A methionine in a surface loop marked out the site on the target, a DUF6966 domain-containing protein from Pseudomonadota. The starting antibody Fv gathered its heavy chain (HC) around this side chain, while its light chain (LC) lay against neighbouring helices. Every structure and binding effect described here was computed by a predictive model rather than measured.

Target sequence: MGPKTAELIDVLEELAILLESDGDNHWSRWMRKAKTLLQASDYSGITYLRSAYGGMGSFNDLVLGQSSEGGVFFWKPGYKELNDRLDGLRNKAAQLGAQIQRSQAE

Starting design: VH: EVQLVESGGGLVQPGGSLRLSCAASGFGFSFHMMSWVRQAPGKGPEWVANIDKSGSETHYVDSVKGRFTISRDNAKNSLYLQMNSLRAEDTAVYYCARGHYGTLQFAYWGQGTLVTVSS VL: DIQMTQSPSSLSASVGDRVTVTCRASEFVSYLLNWYQQKPGKAPKVLIYAADLLESGVPSRFSGSGSGTDFTLTISSLQPEDFATYYCQQDYSDPLTFGQGTKLEIK

Here is the predicted structure of the unmutated complex.
Amino acid sequence: MGPKTAELIDVLEELAILLESDGDNHWSRWMRKAKTLLQASDYSGITYLRSAYGGMGSFNDLVLGQSSEGGVFFWKPGYKELNDRLDGLRNKAAQLGAQIQRSQAE
Amino acid sequence: EVQLVESGGGLVQPGGSLRLSCAASGFGFSFHMMSWVRQAPGKGPEWVANIDKSGSETHYVDSVKGRFTISRDNAKNSLYLQMNSLRAEDTAVYYCARGHYGTLQFAYWGQGTLVTVSS
Amino acid sequence: DIQMTQSPSSLSASVGDRVTVTCRASEFVSYLLNWYQQKPGKAPKVLIYAADLLESGVPSRFSGSGSGTDFTLTISSLQPEDFATYYCQQDYSDPLTFGQGTKLEIK
Repeated sequence: MGPKTAELIDVLEELAILLESDGDNHWSRWMRKAKTLLQASDYSGITYLRSAYGGMGSFNDLVLGQSSEGGVFFWKPGYKELNDRLDGLRNKAAQLGAQIQRSQAE
Repeated sequence: EVQLVESGGGLVQPGGSLRLSCAASGFGFSFHMMSWVRQAPGKGPEWVANIDKSGSETHYVDSVKGRFTISRDNAKNSLYLQMNSLRAEDTAVYYCARGHYGTLQFAYWGQGTLVTVSS
Repeated sequence: DIQMTQSPSSLSASVGDRVTVTCRASEFVSYLLNWYQQKPGKAPKVLIYAADLLESGVPSRFSGSGSGTDFTLTISSLQPEDFATYYCQQDYSDPLTFGQGTKLEIK
């Protein structure tokens, strides 16, 4: 297992925990599936992970800290910090995924 | 609780026009891309169009390009589909749909509105 | 466009049966295959996403498998409420496309 893959596995774990902390089970399970594939040295996990970042309606559009009560939208306390951390982890995972895929094509 | 309610369906002659509306509530509408999906009688669903959260980027299935326009009004929590130059093959139930945040796994659907194109 | 072909078109089964439905993509779609259930007069309901991830609130008797081009939906012990039409859908490539459906009827 290369150092970039090991780093990506750690980033995906951190990202999944963050997503779960805001109740996003959909994307957290996506990230954990990608992590599991990579832990088994199944590099189809890279194609799978990167499919989250393409096009309209992708993982890049996710904003955490949203809530509603009686049909009225509001932000959870601390949502700015939550989204700053999301942006960092999301971008790092995308960068590592692109780097790994590029090295495998070479 | 996420709610999507379509309206504006009806009977129209070929070459005619209709405007569908979808009223959204229970979520931050302006933070989600939205889609229209249709289903002809006895057929599987067909994705028709989607629109990003700001309304600036739109995509269409080839069979409706140039005839249909997806739009949204985030101040009114509303999604629209303007349908022009209607054809018999456009006959379907039209659903307003939303995935989980940033996805195309349509977890939320309205009840649908029927569009019948017949002479 | 990626064509999604389901098999069988319809089947009859009894409560308690194990049923399987297959879906074949005309091109590689990785794990990006979703399964929906649709009852008469209602909108489709997502059951499974990413080939094998169970949507929240969906009973564990539903499972999915496969990757690439060949996918399977399995109901391990059929219940009366599972009488419906099932659709697969890929979201790997634009335009996203659905299969033609598999109608599950109670014997």

Numbering runs sequentially along each chain, without an antibody scheme. Binder residues carry HC or LC, and unprefixed residues belong to the target. Initially, CDR-H1 and CDR-H2 surrounded Met56, CDR-H3 met His26 and Trp27, and the LC covered Trp30, Lys33 and Tyr48.

## Mutant 1: CDR-H3

HC Tyr101Arg with HC Leu104Asn was predicted to leave the binder holding the target far more tightly. The arginine kept the tyrosine's contact with Leu62 and its backbone hydrogen bond to Trp27, and added salt bridges to Asp22 and Asp24. HC Asn104 brushed Met56 and Gly57, where the leucine had made no lasting contact. Matching a positive charge to the acidic pair seemed the likeliest explanation, though neither change was tested alone. This became the working design.

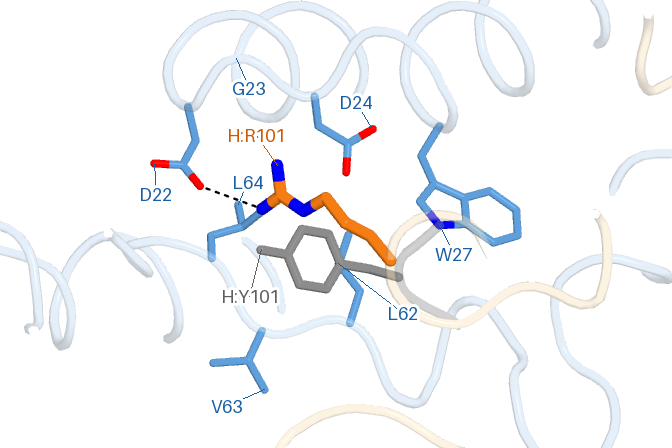
HC Tyr101Arg near Asp22, Asp24, Trp27 and Leu62, with the old side chain gray, the new one orange and target residues blue. Only one of the repeated predictions is pictured each time, with dashes for its possible hydrogen bonds; the text follows the consensus of the predictions, so the two can differ.

## Mutant 2: CDR-H2 and CDR-L3

Carrying HC Asn50Trp and LC Tyr92Leu, the modelled complex appeared far less stable than the working design. The tryptophan still touched Met56, but the methionine traded HC Asp52 and HC Glu57 for other partners, suggesting that the bulky ring had rearranged its pocket. LC Leu92 lost the tyrosine's faint contacts with Thr47 and Ser51. Both changes were dropped.

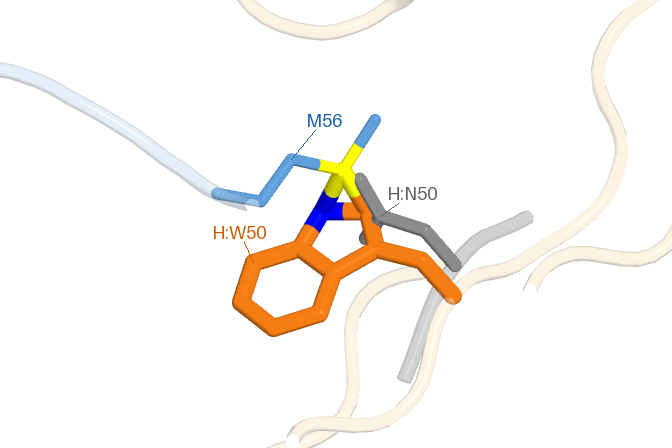
HC Asn50Trp beside target Met56.

## Mutant 3: CDR-L1 and CDR-L3

With LC Tyr31Ala and LC Tyr92Arg, predicted binding went down. LC Tyr31 had spanned Lys33, Leu37 and Tyr48, whereas alanine reached only Tyr48, and LC Arg92 found no steady partner. Reduced cover of the helical surface may have contributed. Neither change was kept.

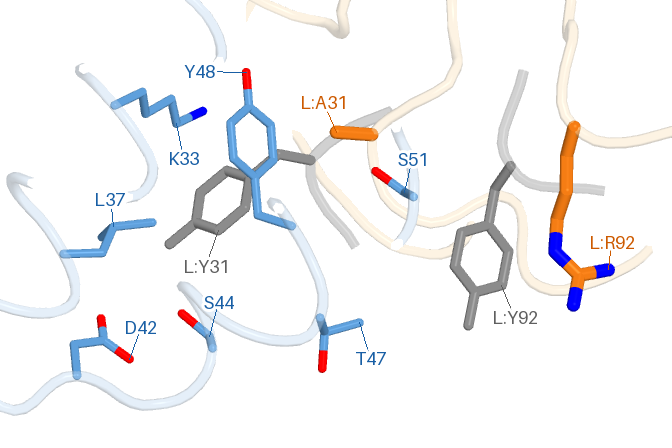
LC Tyr31Ala and LC Tyr92Arg with target Lys33, Leu37, Thr47, Tyr48 and Ser51.

## Mutant 4: CDR-L2

Scored LC Asp52Leu with LC Leu53Gln. Predicted verdict: a large loss, not carried forward. The aspartate had formed a salt bridge with Lys33, and the leucine had rested against Arg29 and Lys33. The mutant could not be placed reliably on the target, so lost charge pairing and poorer packing remained only plausible causes.

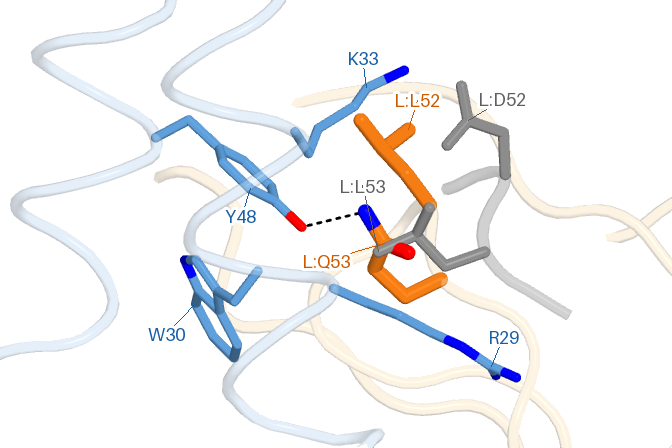
LC Asp52Leu and LC Leu53Gln with target Arg29, Trp30, Lys33 and Tyr48.

## Mutant 5: CDR-H2, CDR-L2 and CDR-L3

Logged HC Ile51Leu, LC Ala50Tyr and LC Tyr92Lys. Predicted affinity: much worse, and the set was discarded. LC Ala50 had sat against Trp30 and Tyr48, its backbone bonded to Lys33, while the other two positions only grazed the target. A tyrosine may have been too large for the alanine's space, but no dependable binding geometry emerged to confirm it.

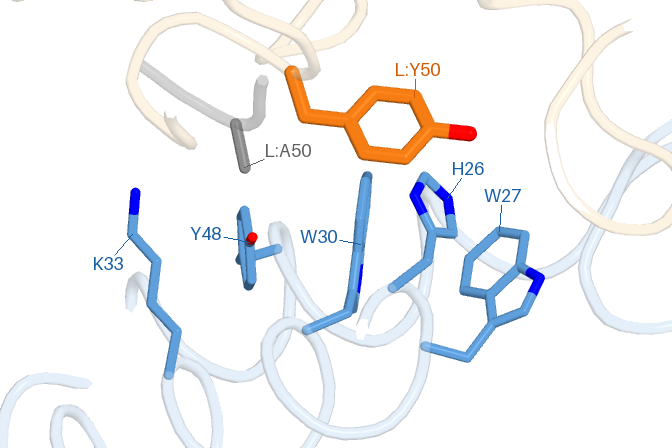
LC Ala50Tyr among target Trp30, Lys33 and Tyr48.

## Mutant 6: CDR-H1 and CDR-L2

HC Gly26Tyr with LC Ala50Trp was expected to leave the binder holding far less tightly. HC Tyr26 reached Gly70 and Gly71. LC Trp50 met His26, Trp27 and Trp30 but gave up Tyr48 and Lys33, and HC Thr103 and HC Gln105 lost interactions with His26. The large ring may have intruded on CDR-H3's part of the site. The working design stood.

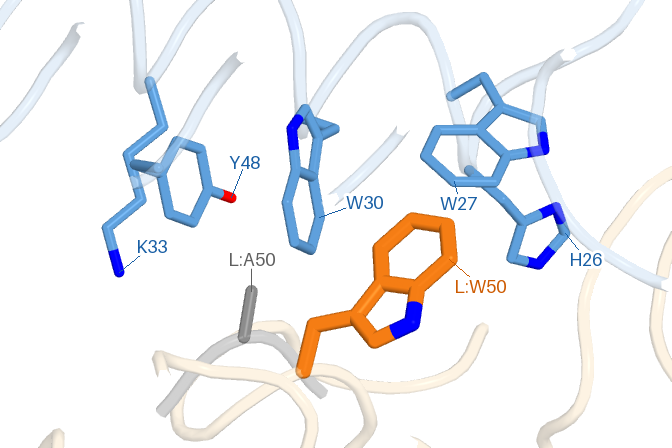
LC Ala50Trp with target His26, Trp27, Trp30 and Tyr48.

## Mutant 7: CDR-H1 and CDR-H2

Carrying HC Met33Thr and HC Ser56Gly, the modelled complex appeared more stable than the working design. Threonine touched Met56 and Gly57 as the methionine had, and HC position 56 stayed out of contact. Nearby, HC Asn104 gained a hydrogen bond to the Met56 backbone. A shorter side chain or a more flexible CDR-H2 may have let the target loop settle better. Both changes entered the working design.

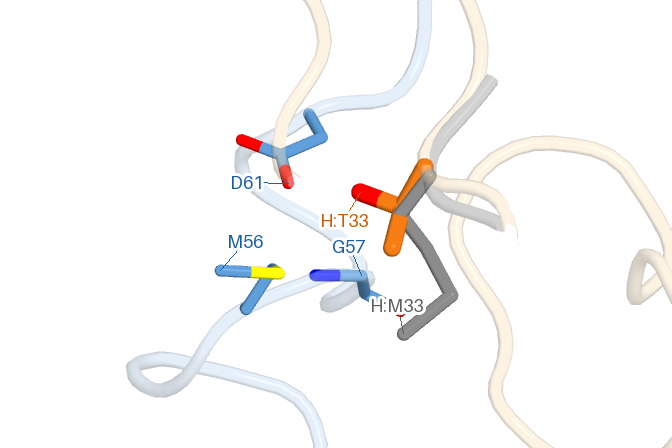
HC Met33Thr beside target Met56, Gly57 and Asp61.

## Mutant 8: CDR-H2, LC framework and CDR-L3

With HC Ile51Val, LC Tyr49Arg and LC Tyr92Ser, computed binding fell sharply. LC Tyr49 had lain against His26 and hydrogen-bonded to its backbone, but arginine hardly reached it, which perhaps loosened the hold on that helix. HC Arg101 also lost its bond to Trp27. HC Val51 remained marginal, and LC Ser92 made no steady contact. None was retained.

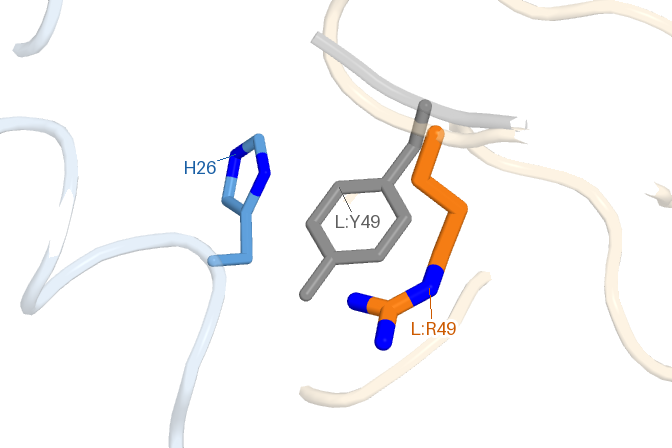
LC Tyr49Arg at target His26, with the old binder laid onto the new pose.

## Mutant 9: CDR-L1 and CDR-L2

Scored LC Ser30Arg with LC Leu53Pro. Predicted verdict: a large loss, so both were dropped. Arginine leaned on Thr47 and Ser51, where serine had only skimmed the surface. Proline, however, surrendered the leucine's packing against Arg29 and Lys33, and its constrained backbone may also have distorted CDR-L2.

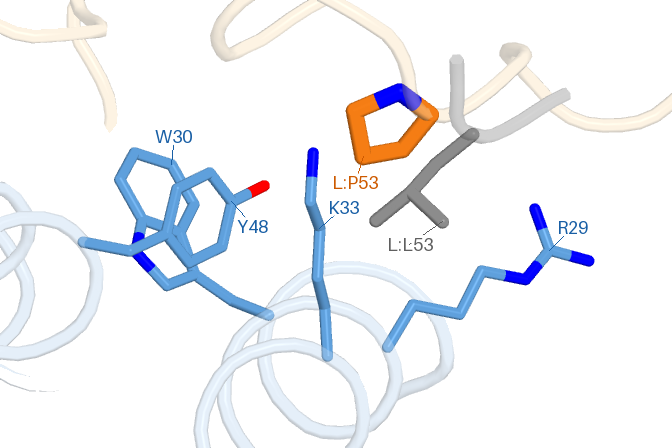
LC Leu53Pro with target Arg29, Trp30, Lys33 and Tyr48.

## Mutant 10: CDR-H3

Logged HC His100Ser, HC Thr103Ser and HC Gln105Asn. Predicted affinity: roughly maintained. The smaller residues stayed by His26, HC Asn105 as loosely as its predecessor. HC Ser103 gained a hydrogen bond to His26 but lacked the threonine's backbone bond to Gly57, so gains and losses may have cancelled. The working design was unchanged.

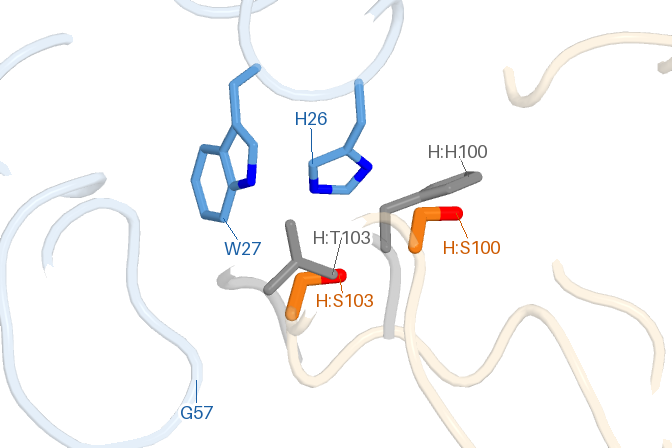
HC His100Ser and HC Thr103Ser beside target His26, Trp27 and Gly57.

## Mutant 11: LC framework and CDR-L3

LC Tyr49His with LC Tyr92Leu was predicted to leave the binder far more weakly attached. Histidine still touched His26 and hydrogen-bonded to it, but the tyrosine's bond to the target backbone was gone, possibly for lack of reach. LC Leu92 again lost the light touch on Thr47 and Ser51. The pair was set aside.

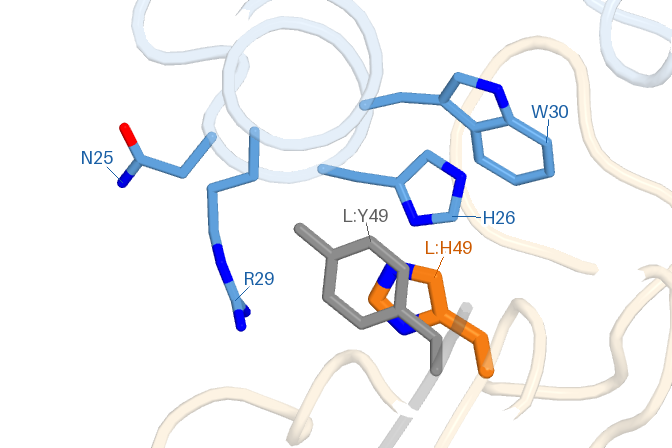
LC Tyr49His near target Asn25, His26, Arg29 and Trp30.

## Mutant 12: CDR-H1, CDR-H2 and CDR-L2

Carrying HC Phe27Trp, HC Lys53His and LC Leu54Gln, the computed complex appeared far less stable than the working design. HC Lys53 had touched Asp61 and bonded to its backbone, and the shorter histidine did neither. HC position 27 remained off the target, and LC Gln54 preserved the backbone bond to Arg29. Losing the lysine was thus the most visible suspect. All three changes were dropped.

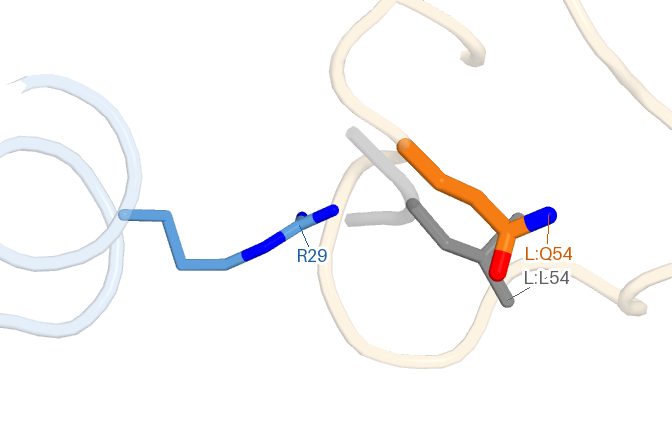
LC Leu54Gln beside target Arg29.

## Mutant 13: CDR-H3 and CDR-L1

With HC Thr103Gly and LC Tyr31Phe, predicted binding stayed about level. Phenylalanine covered Lys33, Leu37 and Tyr48 as tyrosine had, suggesting that the hydroxyl mattered little. Glycine kept the backbone bond to Gly57 but shed the threonine's packing against His26 and Trp27, perhaps offset by a new bond from HC Thr33 to Asp61. Neither change was adopted.

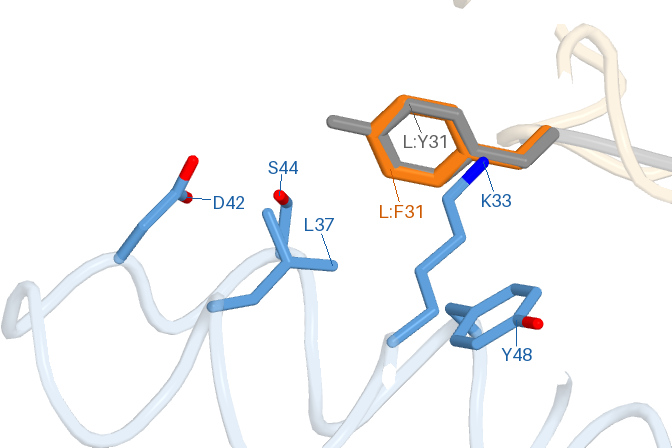
LC Tyr31Phe with target Lys33, Leu37 and Tyr48.

## Mutant 14: CDR-H1 and CDR-L1

Scored HC Gly26Asn with LC Tyr31Pro. Predicted verdict: a loss, not carried forward. Asparagine made fuller contact with Gly71 than glycine had. Proline touched Tyr48 and Ser51 but left Lys33 and Leu37, while LC Ala50 lost its hold on Lys33 and Tyr48. As in mutant 3, removing the aromatic ring was a plausible cause.

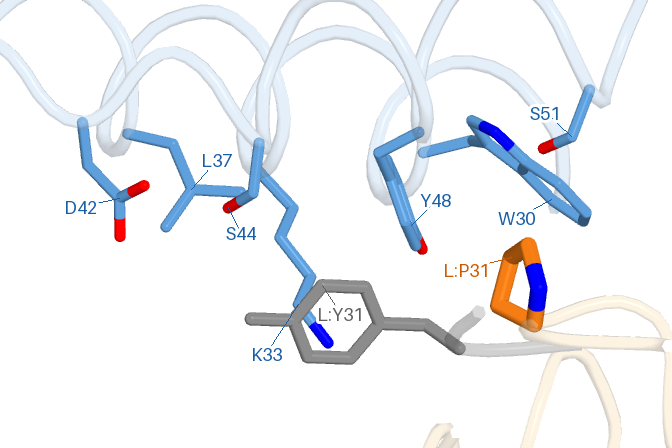
LC Tyr31Pro with target Lys33, Leu37, Tyr48 and Ser51.

## Mutant 15: CDR-H3 and CDR-L1

Logged HC Gly102Ser and LC Leu32Lys. Predicted affinity: greatly worsened. At HC position 102, the backbone hydrogen bond moved from Phe59 to Ser58, and the serine met Asp61. LC Lys32 bonded to the Ser51 backbone but lost the leucine's contact with Trp30. Either a shifted loop or a charge in place of hydrophobic packing could have been responsible. Both were discarded.

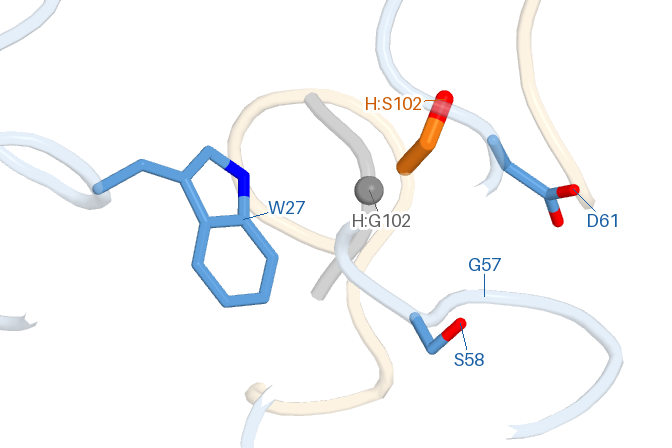
HC Gly102Ser near target Trp27, Gly57, Ser58 and Asp61.

## Mutant 16: CDR-H3 and LC framework

HC Gly102Ile with LC Tyr49Arg was expected to leave the binder gripping far less tightly. The glycine had bonded to the Phe59 backbone and the tyrosine to that of His26, but the mutant's placement was too uncertain to read new contacts. Crowding by the branched isoleucine and loss of the tyrosine were both possible causes. The working design remained.

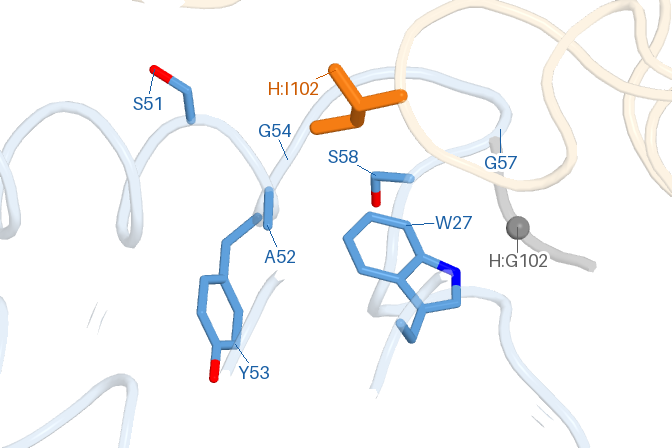
HC Gly102Ile near target Trp27, Gly54, Gly57 and Ser58, with the mutant laid onto the earlier design's pose.

## Mutant 17: CDR-H3 and CDR-L3

Carrying HC His100Ser, HC Thr103Ser and LC Pro95Val, the modelled complex appeared more stable than the working design. Both serines preserved contact with His26, HC Ser103 also kept Trp27, and HC Arg101 gained His26 while leaving Leu62. LC position 95 had no steady target contact before or after. The same serines had been neutral alongside HC Gln105Asn, so keeping the glutamine or an indirect effect of the valine may have mattered; the contacts did not settle which. All three changes were kept.

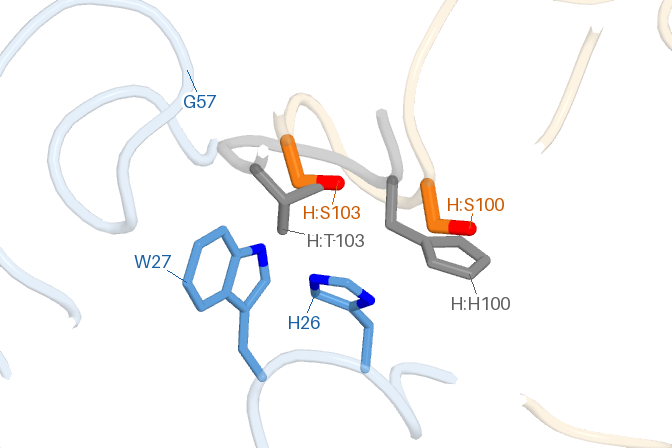
HC His100Ser and HC Thr103Ser with target His26, Trp27 and Gly57.

## The resulting design

Mutant 17 was the best overall, with a confidently modelled interface and far better predicted binding than the start. It carried HC Met33Thr, HC Ser56Gly, HC His100Ser, HC Tyr101Arg, HC Thr103Ser, HC Leu104Asn and LC Pro95Val.

Final design: VH: EVQLVESGGGLVQPGGSLRLSCAASGFGFSFHTMSWVRQAPGKGPEWVANIDKSGGETHYVDSVKGRFTISRDNAKNSLYLQMNSLRAEDTAVYYCARGSRGSNQFAYWGQGTLVTVSS VL: DIQMTQSPSSLSASVGDRVTVTCRASEFVSYLLNWYQQKPGKAPKVLIYAADLLESGVPSRFSGSGSGTDFTLTISSLQPEDFATYYCQQDYSDVLTFGQGTKLEIK

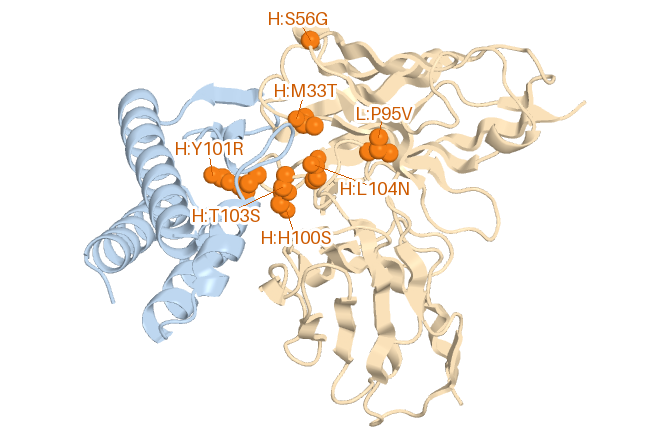
The whole final complex, with the target pale blue, the binder pale orange and side chains that differ from the start as orange spheres.

## What the target wanted

Because changes always came in groups, each positional preference remained an inference. In CDR-H3, the predictions favored arginine at HC 101 facing Asp22 and Asp24, glycine at HC 102, and asparagine at HC 104 bonding to the Met56 backbone. Small serines at HC 100 and 103 suited His26, alongside HC Gln105. Around Met56, they favored compact HC Thr33 and HC Asn50, with the long HC Lys53 reaching Asp61.

Along the helices, they favored an aromatic ring at LC 31, leucines at LC 32 and 53, tyrosine at LC 49 against His26, alanine at LC 50 against Trp30, and aspartate at LC 52 opposite Lys33. They argued against bulk at HC 50 or LC 50, a side chain at HC 102, proline at LC 31 or 53, and polar replacements for those two leucines. Every mutant lacking LC Tyr49 or LC Tyr92 was also predicted to bind worse, so both tyrosines looked safest left in place.